# Nanobody variants against kynurenine formamidase

The target was kynurenine formamidase (BNA7) from Scheffersomyces stipitis.

Target sequence: MSEKIVFYGKEQLQRIRIFNYSESNDKTLIVLHGGGWRDPRNSYNDFEDMANYILEEKKATNINIIGIDYRLSPFIKHPVHLIDVLTAFRYILENYKTGQLSIVGHSVGATLLLEILNYVEIIQTGLEQLETSEPSIEELQTLFDFISKNLTFKTMYFLDGIYDVRALLEEYPSYDFFVKSAFVSTVAIEEASQLSWKQHNEAFKIAVDKYEILHSLEDELLSLNQPKLFAKYLQDRKIECSFRTGNWGEHEQVYRSQAVSEHVLQNM

Starting nanobody, numbered sequentially rather than by an antibody scheme: EVQLVESGGGLVQPGGSLRLSCAASGFTFDEYYMTWVRQAPGKGLEWVAVINQDGEHTDYVDSVKGRFTISRDNAKKSLYLQMNSLRAEDTAVYYCARWADWKENAWFDYRGQGTLVTVSS

This is the structural model for those sequences.
Amino acid sequence: MSEKIVFYGKEQLQRIRIFNYSESNDKTLIVLHGGGWRDPRNSYNDFEDMANYILEEKKATNINIIGIDYRLSPFIKHPVHLIDVLTAFRYILENYKTGQLSIVGHSVGATLLLEILNYVEIIQTGLEQLETSEPSIEELQTLFDFISKNLTFKTMYFLDGIYDVRALLEEYPSYDFFVKSAFVSTVAIEEASQLSWKQHNEAFKIAVDKYEILHSLEDELLSLNQPKLFAKYLQDRKIECSFRTGNWGEHEQVYRSQAVSEHVLQNM
Amino acid sequence: EVQLVESGGGLVQPGGSLRLSCAASGFTFDEYYMTWVRQAPGKGLEWVAVINQDGEHTDYVDSVKGRFTISRDNAKKSLYLQMNSLRAEDTAVYYCARWADWKENAWFDYRGQGTLVTVSS
């Protein structure tokens, strides 16, 4: 596996890791880490074991693996994490032939995947709350135009995710500590949650062929309430999804599970 | 073992300045965000400031913005807090602390014994 690091922006965390790449590969797996929007110990390297399983143990020869890092709170706030992820996708799609894209998001990485589905309203509303001039309206529109024309996914894998931040805080009031680090206000939290969970018939902004929800039964930080809420949300919109559980370790171990890596490999 | 030792506290008049220092040992200092927290008499802990690994990014609680400056020297494994334009409400025990993992439900996982700052005429 490669240690190649490429920067999609001027900040140190605006970077990607190329675990491997060949333009002849017809599939690309993107991996998106969690860590409560704030933990510098979480990075694209969280997925080294998954990449090693796919590339070295199973010797898959038709798959690229690329990991995305993004800027962390408290130095930036929602929606800047999401803007970074979309900027990373623009960079990847401009510079690499990816074939079919699939993505794994762990924890708040899964939150970011949910936010991608309705990114325009989430980003516009979040930026109004920040009262910031960057990115400019023109830069943002250029990014949105690119993403709307170019980004689609074969499979989204949602791994031990946070989907409804309001419900999370009702179940675990003490988690407000890390959530408040990522958002400028309670109003910003409520608006981001409402926009992610819109109850209407409009199609998502991003086309996705398959939704895969995975949750470890041994996760000590998140109950099954979160993935059940997300599965019901998709079902209410008549979107088929797979919902799987297993004994895949604790919250920060699930992405190291060979069973999880095998499932990702088999379904992309 | 993680050790954090604060110094530089004392008695100062309103409008005065103090510089707090913290010597860190027992961990790879330049791999961690570092933070200052304080506890006023009879109150709970209040987060004051945070600095990332290389010192390029900082953040502060609103009540100290423009008056306090957090800094670090990774070669000396030291953290600093420059406190200017001190007010009576800044009176507290100040703790040097290591920024916590997101799951710790706290600003920090380790702190020092603290240094007392008293702002009084």

All structures and outcomes described here were computed, and none was measured experimentally.

## CDR1 and CDR3 at the target's loops

The first design, Y33N with D101N, appeared to impair predicted binding severely relative to the starting nanobody, which remained the reference (the best design so far). Binder Tyr33 had rested against target Pro40 and Phe75, and binder Asp101 had formed a salt bridge with target Arg41. The mutant could not be placed reliably on the target. Losing the ring, the charge or both may have been responsible.

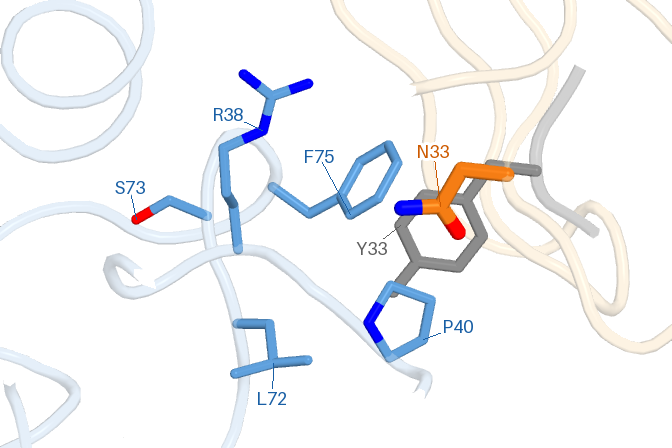
Y33N near target Pro40 and Phe75, with the old side chain in gray, the new one in orange and target residues in blue. Dashes in these pictures mark polar contacts in a single prediction; the description keeps to bonds found in a majority of the models.

W99E with D101G could be regarded as roughly neutral for predicted binding, and the reference was unchanged. Binder Trp99 had lain against target Arg38 and Pro74, whereas Glu99 kept only Arg38, now with a salt bridge. Binder Gly101 gave up both the bridge to target Arg41 and a like-charge approach to target Asp39, which paired with binder Lys103. Gains and losses may have cancelled.

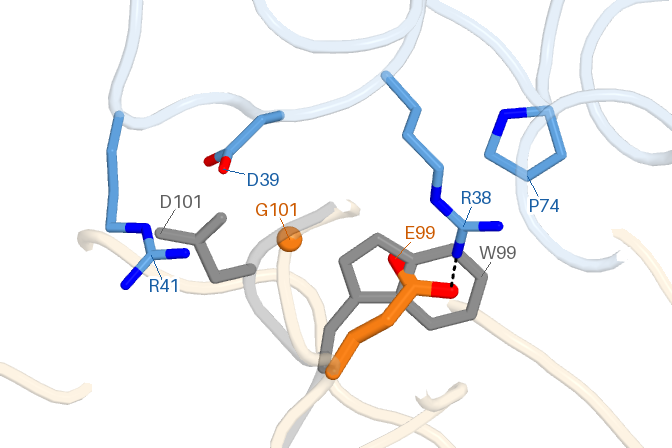
W99E and D101G with target Arg38, Asp39, Arg41 and Pro74.

In short, the prediction for W102D with W107V was far worse. Binder Trp102 had filled a pocket lined by target Gly35, Gly36, Arg38, Asp39, Phe178, Leu221 and His251, while binder Trp107 had leaned on target Phe177. No dependable binding mode emerged, plausibly because two large rings were removed and a charge was introduced at a partly nonpolar site.

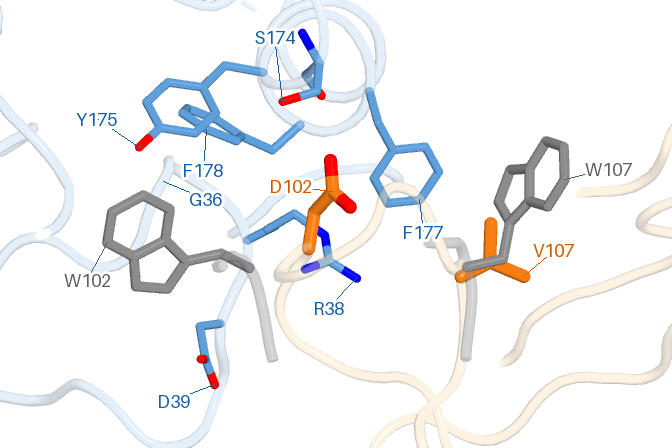
W102D and W107V with target Gly36, Arg38, Asp39, Phe177 and Phe178.

D101S with A106T appeared to improve predicted binding, and this design became the reference. Binder Ser101 hydrogen-bonded to target Asp39, where aspartate had placed one negative charge beside another. That relief may have outweighed the lost salt bridge to target Arg41. Binder residue 106 only grazed target Arg38 and Phe177 before and after, but its contribution could not be separated.

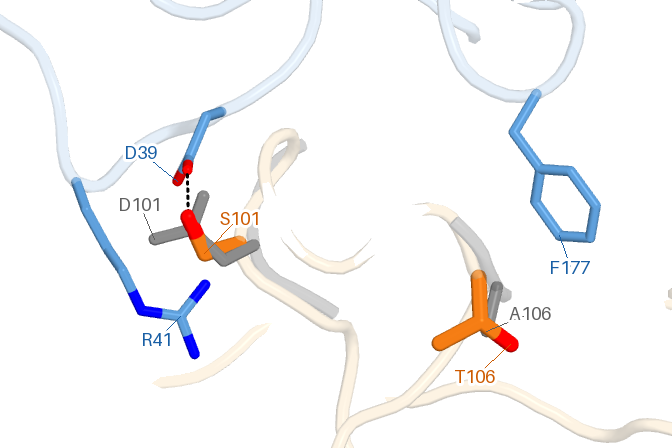
D101S and A106T with target Asp39, Arg41 and Phe177.

Y33A with T106A amounted to a large downgrade in predicted binding, and the model found no convincing complex. Alanine removed the binder ring that had covered target Pro40 and Phe75, while binder Thr106 had made only glancing contact. Both designs lacking Tyr33 fared badly, suggesting that the ring mattered, although each carried a second mutation.

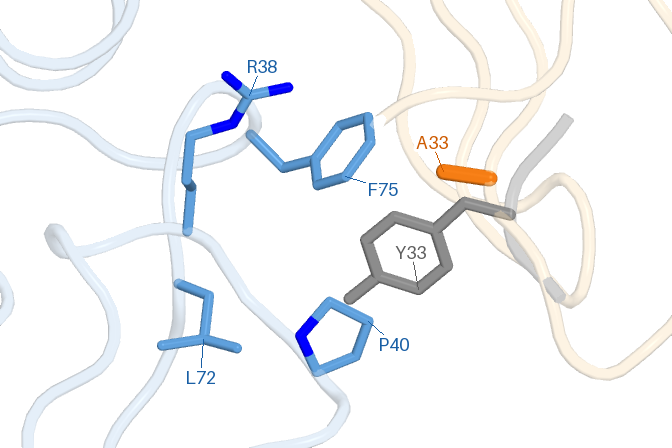
Y33A with target Arg38, Pro40, Leu72 and Phe75.

Put briefly, W99P with T106A was far worse in the prediction. Binder Trp99 had contacted target Arg38, Pro40 and Pro74, and its backbone had hydrogen-bonded to target Arg41. The mutant's placement was too uncertain to assign contacts. Because glutamate had been tolerated here in another pairing, proline's constrained backbone and missing amide hydrogen may have mattered more than loss of the ring.

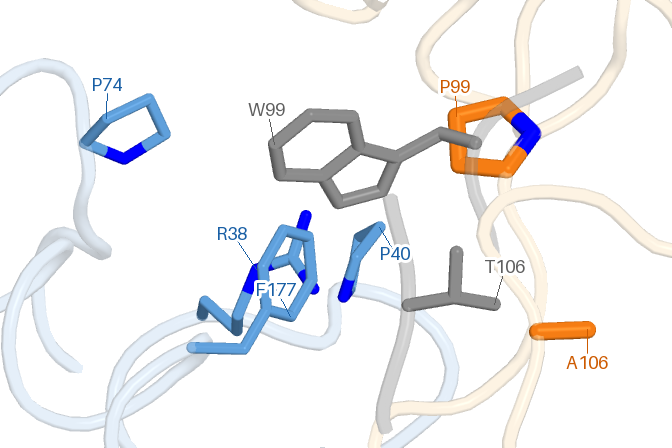
W99P and T106A with target Arg38, Pro40, Pro74 and Phe177.

## CDR2 and the surface around target Phe75

H57I appeared to impair predicted binding and was not kept. Binder His57 had touched target Phe75 and hydrogen-bonded to target Glu11. Isoleucine retained only the Phe75 contact, apparently offering too little in exchange for the polar interaction.

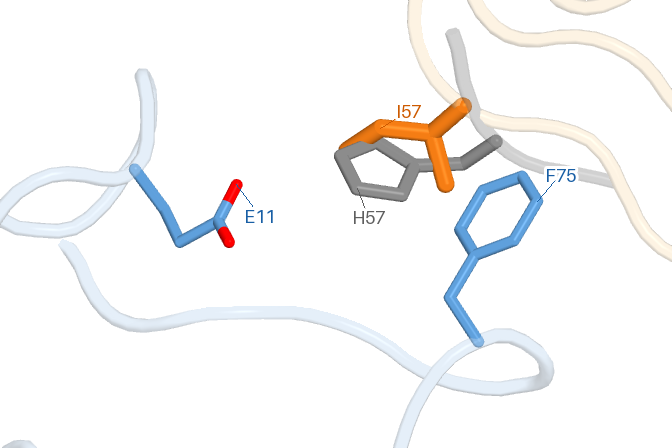
H57I with target Glu11 and Phe75.

H57L could be regarded as an upgrade to predicted binding and was carried into the reference. Leucine also kept target Phe75 and lost target Glu11, so that hydrogen bond was dispensable. Branching farther from the backbone may have let leucine fit better than isoleucine. Elsewhere, binder Trp99 gained a hydrogen bond to the backbone of target Arg38, and binder Trp102 exchanged packing against target Arg38 and Asp39 for Tyr175.

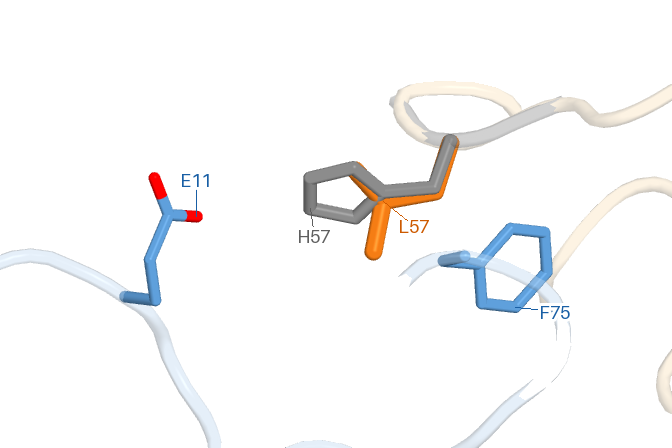
H57L with target Glu11 and Phe75.

In a word, the prediction for D59V with N105P was worse. Binder Asp59 had touched target Pro74 and Phe75, but valine reached only Phe75. Binder Pro105 lost asparagine's hydrogen bond to target Ser174, and the two contacts gained with H57L also disappeared. Proline may have shifted CDR3, though either mutation could have caused the decline.

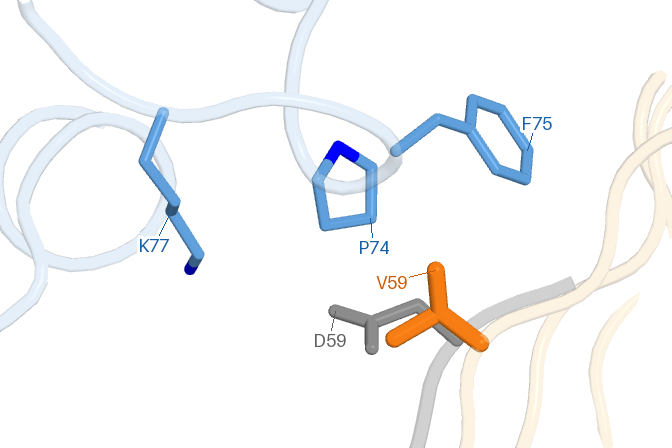
D59V with target Pro74, Phe75 and Lys77.

## CDR3 between target Arg38 and the aromatic helix

A100F with W107Y appeared to impair predicted binding greatly, leaving no trustworthy model of the complex. The backbone of binder Ala100 had hydrogen-bonded to target Arg38, and binder Trp107 had met target Phe177. Phenylalanine may have crowded this close backbone approach, or tyrosine may have covered Phe177 less well.

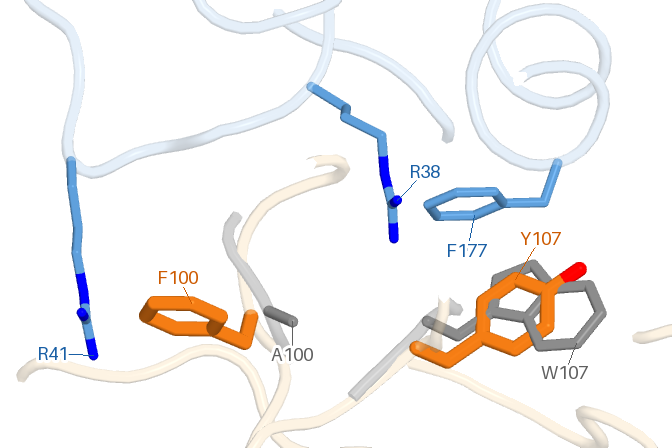
A100F and W107Y with target Arg38, Arg41 and Phe177.

A100G with N105K amounted to a large upgrade in predicted binding and became the reference. Binder Gly100 preserved the backbone hydrogen bond to target Arg38, and the backbone of binder Trp107 added another. Binder Lys105 traded the hydrogen bond with target Ser174 for packing against Tyr175. Glycine may have let the loop settle while lysine's long aliphatic stem met the ring, but neither mutation was tested alone.

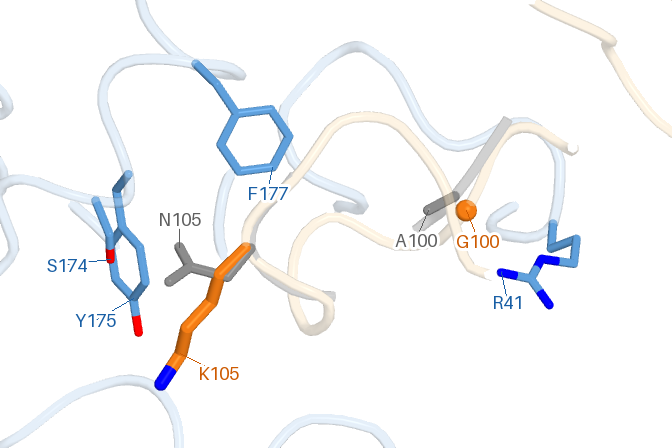
A100G and N105K with target Arg41, Ser174, Tyr175 and Phe177.

Summed up, W102N with W107L was predicted to be far worse. Binder Asn102 made hydrogen bonds to target Gly35, Arg38 and Asp39, yet lost tryptophan's packing against Tyr175, Leu221, Leu222 and His251 in the target pocket. Binder Leu107 kept its backbone bond to target Arg38 but no longer covered Phe177. The new polar contacts apparently could not replace broad aromatic packing.

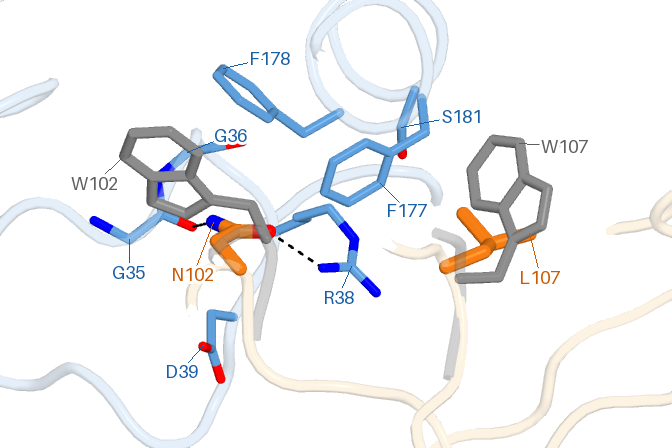
W102N and W107L with target Gly35, Arg38, Asp39, Phe177 and Phe178.

W102Y alone appeared to impair predicted binding, so tryptophan was retained. Binder Tyr102 occupied much of the same pocket and hydrogen-bonded to target His251 and Glu252, but did not reach target Tyr175 or Leu222. Binder Lys105 also lost its contact with Tyr175. Filling the pocket with the larger ring seemed to count for more than the added hydrogen bonds.

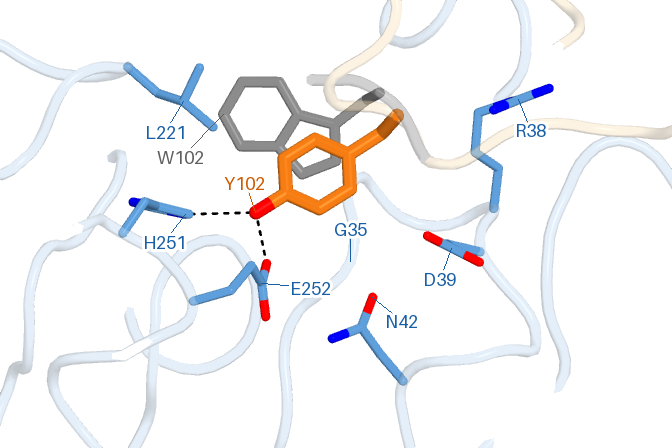
W102Y with target Gly35, Arg38, Leu221, His251 and Glu252.

T106M with D109R could be regarded as a large downgrade to predicted binding and was not kept. Binder Asp109 had formed a salt bridge with target Arg41, whereas Arg109 found no stable target partner and may have been repelled. Binder Met106, like threonine, only brushed target Phe177. Binder Trp99 also lost its hydrogen bond to target Arg38 and its packing against Pro40. Charge reversal was a plausible cause, but it was not isolated.

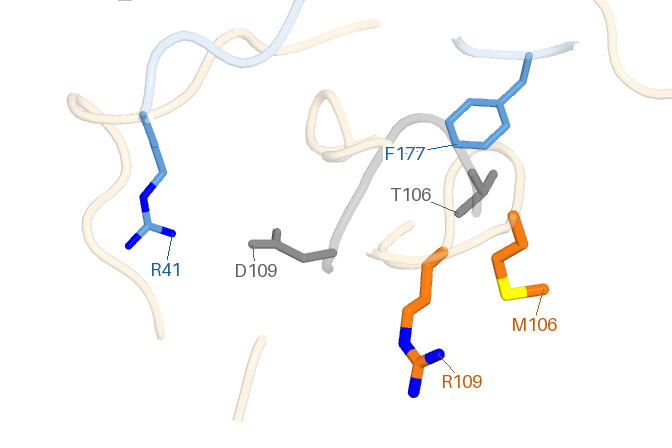
T106M and D109R with target Arg41 and Phe177.

## The interface as a whole

The best design carried H57L, A100G, D101S, N105K and A106T. It was predicted to bind far better than the starting nanobody, and its interface was modelled with confidence.

Final sequence: EVQLVESGGGLVQPGGSLRLSCAASGFTFDEYYMTWVRQAPGKGLEWVAVINQDGELTDYVDSVKGRFTISRDNAKKSLYLQMNSLRAEDTAVYYCARWGSWKEKTWFDYRGQGTLVTVSS

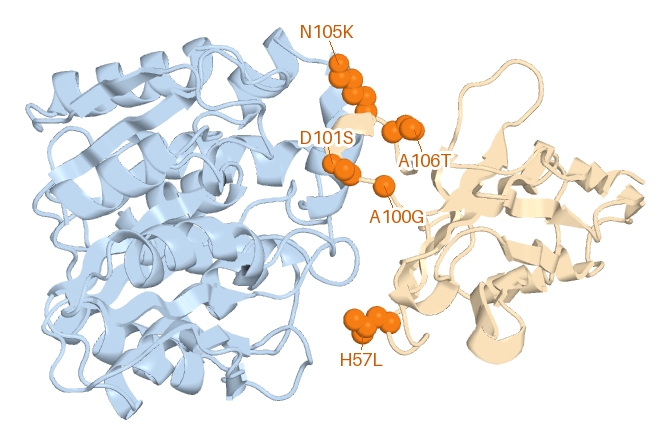
The final complex, with the target in pale blue, the binder in pale orange and side chains that differ from the start as orange spheres.

The predictions favored a binder anchored by aromatic side chains: Trp102 in the target pocket, Trp107 against target Phe177, and Tyr33 over target Pro40 and Phe75. Beside target Phe75, binder position 57 did better with leucine than with histidine or isoleucine. Binder Trp99, Gly100 and Trp107 held target Arg38 through hydrogen bonds involving backbone atoms, and acidic binder Asp109 paired with target Arg41. The favored CDR3 also had a small neutral polar residue at 101, lysine at 105 and threonine at 106.

The predictions disfavored smaller side chains at binder position 102, even those that added hydrogen bonds. They also argued against shrinking residues 33 or 107, proline at 99 or 105, valine at 59, bulk at 100 and positive charge at 109. Apart from those at positions 57 and 102, all these preferences were inferred from paired mutations and remained tentative.